Mutating a nanobody against a Kutzneria protease inhibitor

The target is a subtilase-type protease inhibitor from Kutzneria, and the binder is a 117-residue nanobody.

Target sequence: MLRQLWVASLVLLSAVTVDQQGGVALRADEPQVGSELQLTKVAGAGDTVKRLERVLLCDPVGGDHPYGDAACHDLSVASSDFDHLPGDPNGVCATGSRHYDPVTVSATGIWEGTPITFEKTYDNPCKLRLHTGPVFEF

Starting nanobody: QVQLQESGGGLVQPGGSLRLSCAASGFTISDALMRWYRQAPGEEREFVAFILSGSDITNYADSVKGRFTISRDNGKNTLYLQMNSLKPEDTAVYFCVANRRGAGSSWGQGTQVTVSS

Predicted starting complex, target first:
């Protein structure tokens, strides 16, 4: 009865580690399912259009986001729901920052193994900051 | 320790094709988010394409979508950019960029692409 030995050998070669939550886990040396996003911001008009992009990796923080630790934290709290980020709840927009000056932001990639596609236009940079906090602060 | 070396640039006529290569050393390419950037004379660096770590999920700048294809060969630890239907506005230095978890960006030295009749 050598069939059981072969099955055991195949399991060892292609190794699936058991996780405490929800059954079969990945290999012990398998990296955590990553969070990897490209974040973009397009602001301005005509000849002054600025296109900015940053890469944000989380757990641990990596990429080129200037506020990567805070951005990763806020995305984790919101479970990558960009419409319900913590934002800047105590922030206010000064009168000079309330005019229509549209800014479009987007996110593309994976959050904890789940594909993400997000795009939204805010009326001005102050509203962007109030709703999204550090996530698009670059 | 970490190094990225681009190659495959050159002079090509409009409508032509080039394949850029980026050989990586000091890390495993499939563990990194890999990107191509380009910079034309007097311009800011511009995103071209990315491929996520551990998967084949890709994204492209609108200006190259449908013409350029990013890919990697894990066996050769090499990133590629296939560029088809090249236009004069694709003229730039092309940079390979790697982003690993727990680290910032690592940049190659770049390879010149010139599209000119």

The target's site combines strand residues S35 to Q38, E53, V55, L57, C58 and T108 with loop residues G34, D59 to D64 and I110. Numbering is sequential along each chain, not by an antibody scheme.

All structures and effects on binding here are computed, not measured. Each round mutates the reference, the best design up to that point.

1. Binder S53, in CDR2, hydrogen-bonds to target E36, while R100, in CDR3, grazes target L57 and G62. Is S53N+R100Y predicted to make a better or a worse binder? Prediction: A worse binder. The variant cannot be placed reliably on the target. Asparagine may disturb the bonds to E36, but neither mutation is tested alone.

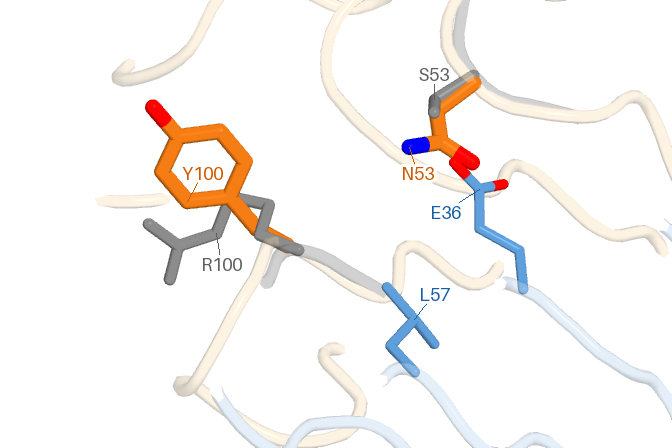
S53N+R100Y overlaid on the reference pose near target E36 and L57, with old side chains gray, new ones orange and target residues blue. Here and below, any dashes link polar atoms that lie close in one sampled model; the text counts only contacts that most of the models share.

2. Binder G102 and A103, in CDR3, form backbone-to-backbone hydrogen bonds with target V61 and G63, respectively. Statement: G102D+A103V is expected to impair recognition. True? Prediction: True, modelled recognition suffers. No dependable binding geometry emerges. Aspartate may be repelled by target D59, or branched valine may hinder the backbone pairing.

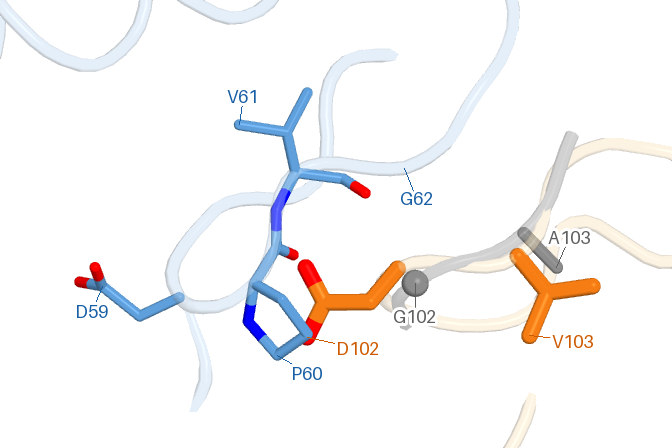
G102D+A103V overlaid on the reference pose, with target D59 to G62.

3. Binder R35, in CDR1, rests against target V55 and forms a salt bridge with D64. Does R35V leave predicted binding better or worse? Prediction: Worse. The new contacts are uncertain, but short, neutral valine probably lacks the reach and positive charge that suit this acidic neighborhood.

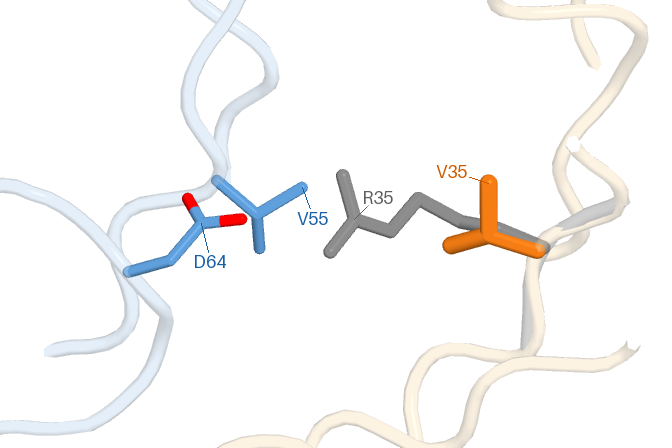
R35V overlaid on the reference pose, with target V55 and D64.

4. Binder N59, in CDR2, touches target T108, and R101, in CDR3, lies against target L57 and P60. Does N59H+R101S raise computed affinity? Prediction: No, computed affinity falls. The complex is too uncertain to interpret. Serine may be too short to replace arginine, though histidine could also contribute.

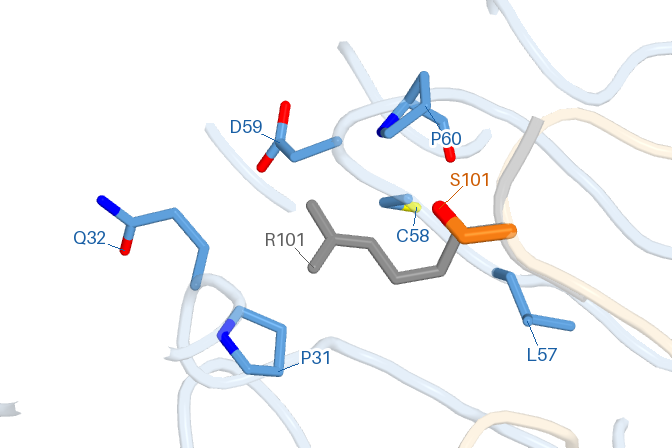
R101S overlaid on the reference pose, with target residues including L57 and P60.

5. Binder L33, in CDR1, contacts target V55, while binder R101 meets target L57 and P60. True or false: L33W+R101W would outperform the reference in modelled binding. Prediction: False, it would underperform. Its placement is unresolved. One or both tryptophans may be too bulky for the space.

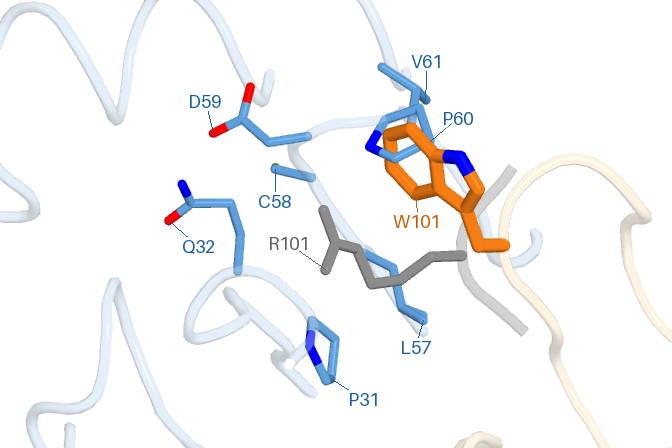
R101W overlaid on the reference pose, with target residues including L57 to V61.

6. Binder I57, in CDR2, leans on target I110, and binder R100 only brushes target L57 and G62. Should we expect a better or a worse binder from I57V+R100Q? Prediction: A worse binder. No trustworthy arrangement is found. A smaller hydrophobic contact or the loss of positive charge near an acidic site could be responsible.

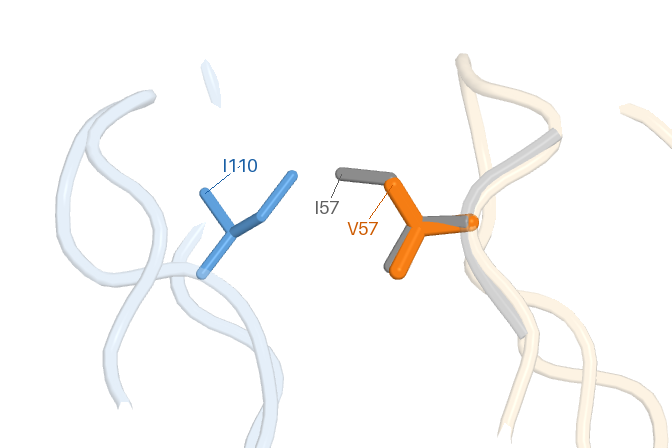
I57V overlaid on the reference pose, with target I110.

7. Binder S105, in CDR3, lightly touches target G63 and D64. Statement: S105Y would impair modelled recognition. True? Prediction: True, recognition is expected to decline. The variant's contacts cannot be assigned reliably, but a large ring may crowd this target loop.

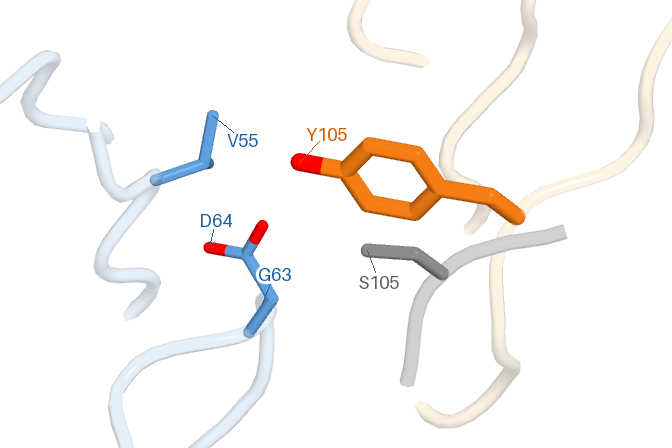
S105Y with target V55, G63 and D64.

8. Binder L52, in CDR2, sits against target G109 and I110. Is binding predicted to be better or worse with L52R? Prediction: Worse. How the variant docks is unclear. A charged side chain probably suits this nonpolar contact less well than leucine.

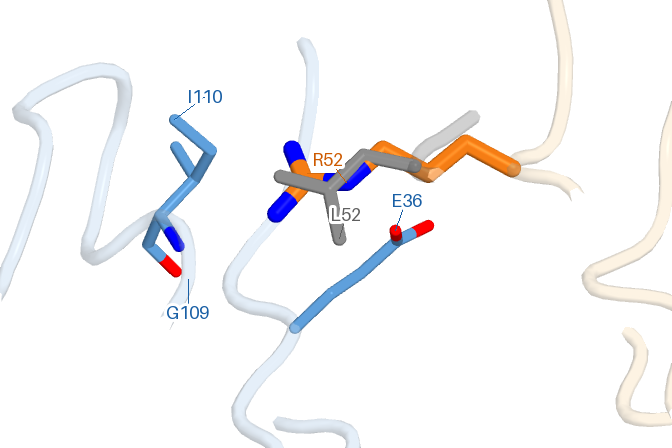
L52R with target E36, G109 and I110.

9. Binder S53 hydrogen-bonds to target E36, and G104, in CDR3, skims target G63. Does S53R+G104L bring a gain in predicted affinity? Prediction: No, predicted affinity drops. There is no reliable structure to inspect. Although arginine complements E36 in charge, it may overshoot serine's close hydrogen bonds, or leucine may restrict the CDR3 backbone.

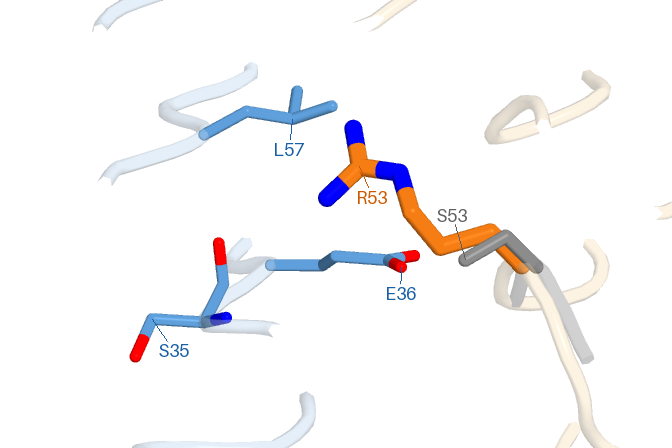
S53R overlaid on the reference pose, with target S35, E36 and L57.

10. Binder L33 touches target V55, and binder A103 pairs with the backbone of target G63. True or false: L33N+A103S would beat the reference in computed binding. Prediction: False, it would fall short, so the starting design remains the reference. The variant's orientation is uncertain. Polar asparagine may be a poor partner for V55, though its effect cannot be separated from serine's.

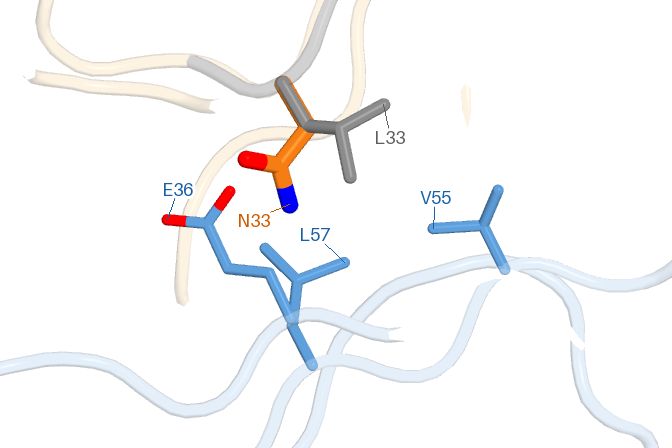
L33N overlaid on the reference pose, with target E36, V55 and L57.

11. Binder L33 lies against target V55. Is L33F predicted to give a better or a worse binder? Prediction: A far better binder, which becomes the reference. F33 contacts target E36, L37, Q38, V55 and L57. Elsewhere, binder R101 gains a hydrogen bond to the backbone of target S35, and binder S105 gains one to target D64. The flat, nonpolar ring probably fills space across the strands that leucine leaves open, helping CDR3 settle.

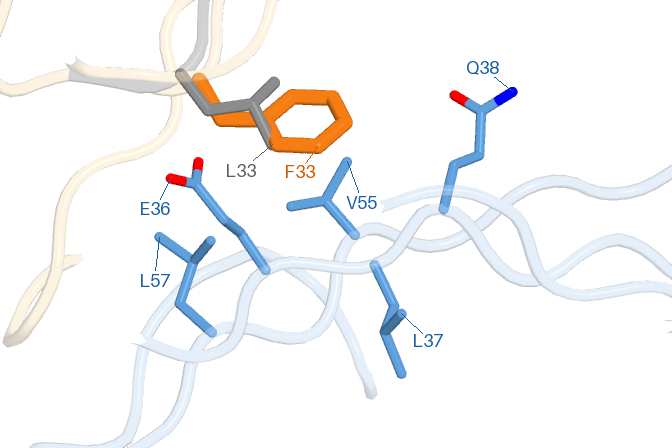
L33F with target E36, L37, Q38, V55 and L57.

12. Binder A103 shares a backbone hydrogen bond with target G63. Statement: A103E is expected to impair recognition. True? Prediction: True, modelled recognition weakens, and alanine stays. E103 keeps the backbone bond, and binder R101 gains a salt bridge with target E36, so the contacts do not explain the loss. Added negative charge near an acidic loop is one possible cause.

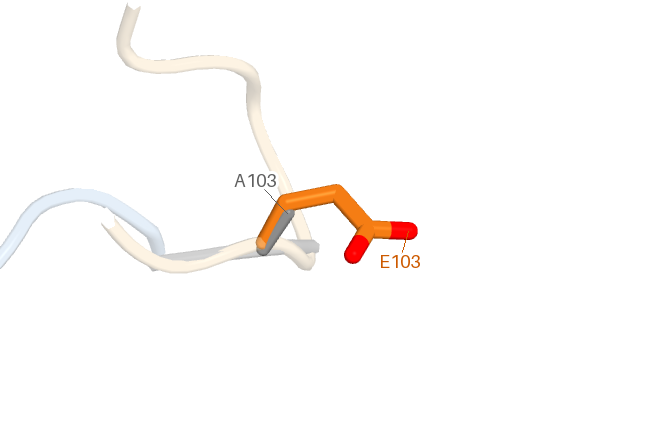
A103E, with no target residue close enough to be drawn.

13. Binder R35 touches target V55 and pairs with the charge of D64, while binder G102 bonds to the backbone of target V61. Does R35Y+G102E leave computed binding better or worse? Prediction: Far worse, and the reference stands. The variant has no credible placement. Removing a positive charge and adding a negative one probably suits the loop bearing target D59 and D64 poorly.

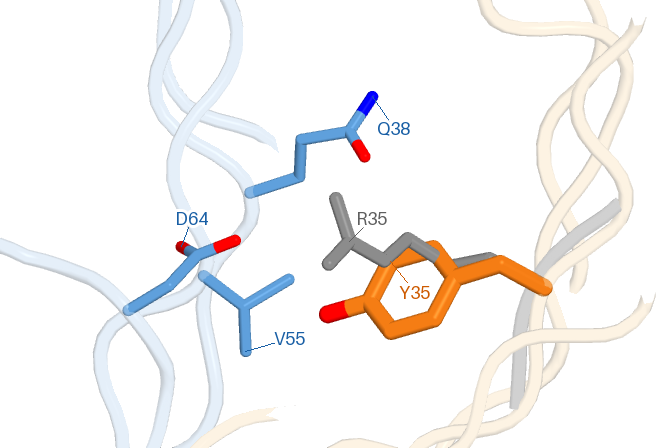
R35Y overlaid on the reference pose, with target Q38, V55 and D64.

14. Binder F33 spans target E36 to Q38, V55 and L57, and N99, in CDR3, touches target V55 and G63. Does F33L+N99D increase predicted affinity? Prediction: No, predicted affinity falls sharply, and neither mutation is kept. L33 reaches only V55, while D99 retains asparagine's contacts. The binder shifts, losing hydrogen bonds from Y37 to target E53 and from S105 to target D64, along with F50's contact with target T108. Given round 11, losing the ring is a likely cause, though aspartate may add to it.

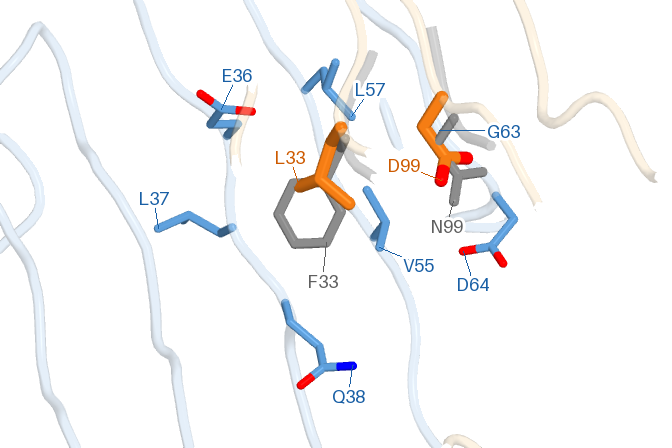
F33L+N99D with target E36 to Q38, V55, L57, G63 and D64.

15. Binder D31, in CDR1, has no consistent target contact, and binder G102 bonds to the backbone of target V61. True or false: D31S+G102L would outperform the reference in modelled binding. Prediction: True, and both mutations join the reference. L102 keeps the backbone bond and adds contact with target P60, while S31 also lacks a regular partner. Leucine against the proline ring is a plausible benefit, but removing the charge of D31 may help too.

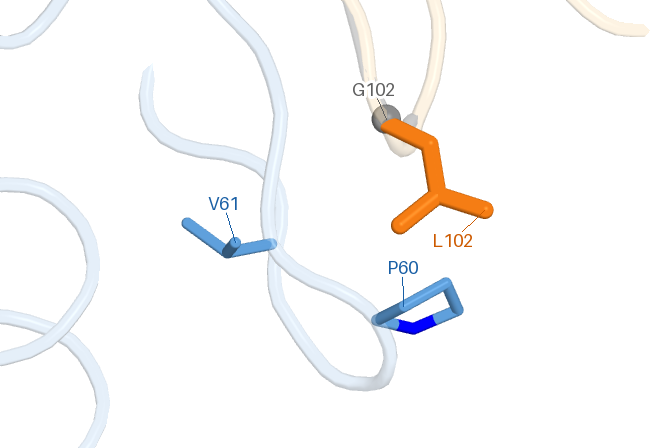
G102L with target P60 and V61.

16. Binder R35 contacts target V55 and forms a salt bridge with D64, while binder N99 meets target V55 and G63. Is R35K+N99F expected to make a better or a worse binder? Prediction: A better binder, and both mutations are kept. K35 still touches V55 and trades the salt bridge for a hydrogen bond to target Q38. F99 covers target V55, G63 and D64, while binder S105 loses its bond to D64. The ring's coverage and the new hydrogen bond may together outweigh the losses.

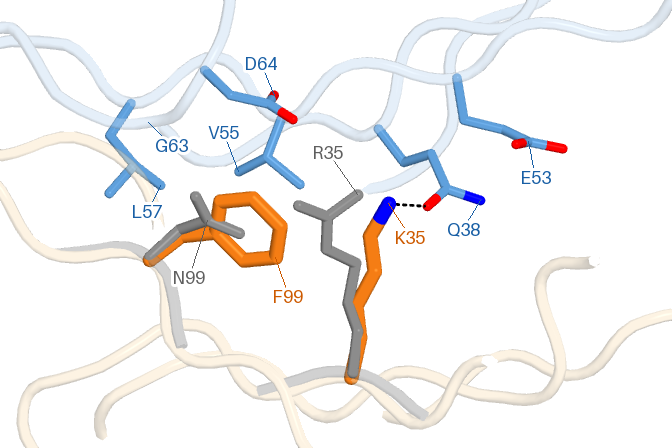
R35K+N99F with target Q38, E53, V55, L57, G63 and D64.

The best design overall carries D31S+L33F+R35K+N99F+G102L. It is predicted to bind far better than the starting nanobody, with a confidently modelled interface.

Final nanobody: QVQLQESGGGLVQPGGSLRLSCAASGFTISSAFMKWYRQAPGEEREFVAFILSGSDITNYADSVKGRFTISRDNGKNTLYLQMNSLKPEDTAVYFCVAFRRLAGSSWGQGTQVTVSS

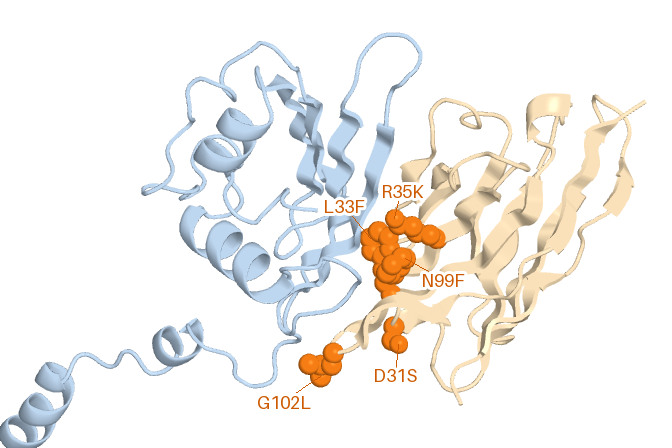
The final complex, with the target pale blue, the binder pale orange and side chains that differ from the start as orange spheres.

The predictions favor nonpolar coverage of target V55, L57 and P60. Phenylalanine at binder position 33 has the clearest support, as the only gain made by a single mutation. F99 over V55 and the adjoining loop, L102 against P60, and long, positive K35 reaching Q38 are favored too, each within a pair of mutations.

Around this core, the favored binder keeps hydrogen bonds from small, polar S53 to target E36, from Y37 to target E53, and from long R101 to the backbone of target S35, C58 and P60. Its backbone at 102 and 103 pairs with target V61 and G63, with alanine preferred at 103. Binder aromatics F47 and F50 cover target Q38, binder F50 and N59 meet target T108, and nonpolar binder L52 rests on target E36 and I110.

The predictions disfavor valine at binder position 35, arginine at 52, glutamate at 103 and tyrosine at 105. On evidence from paired mutations only, they also discourage acidic residues at 99 and 102, tryptophan or asparagine at 33, and replacing S53 or R101.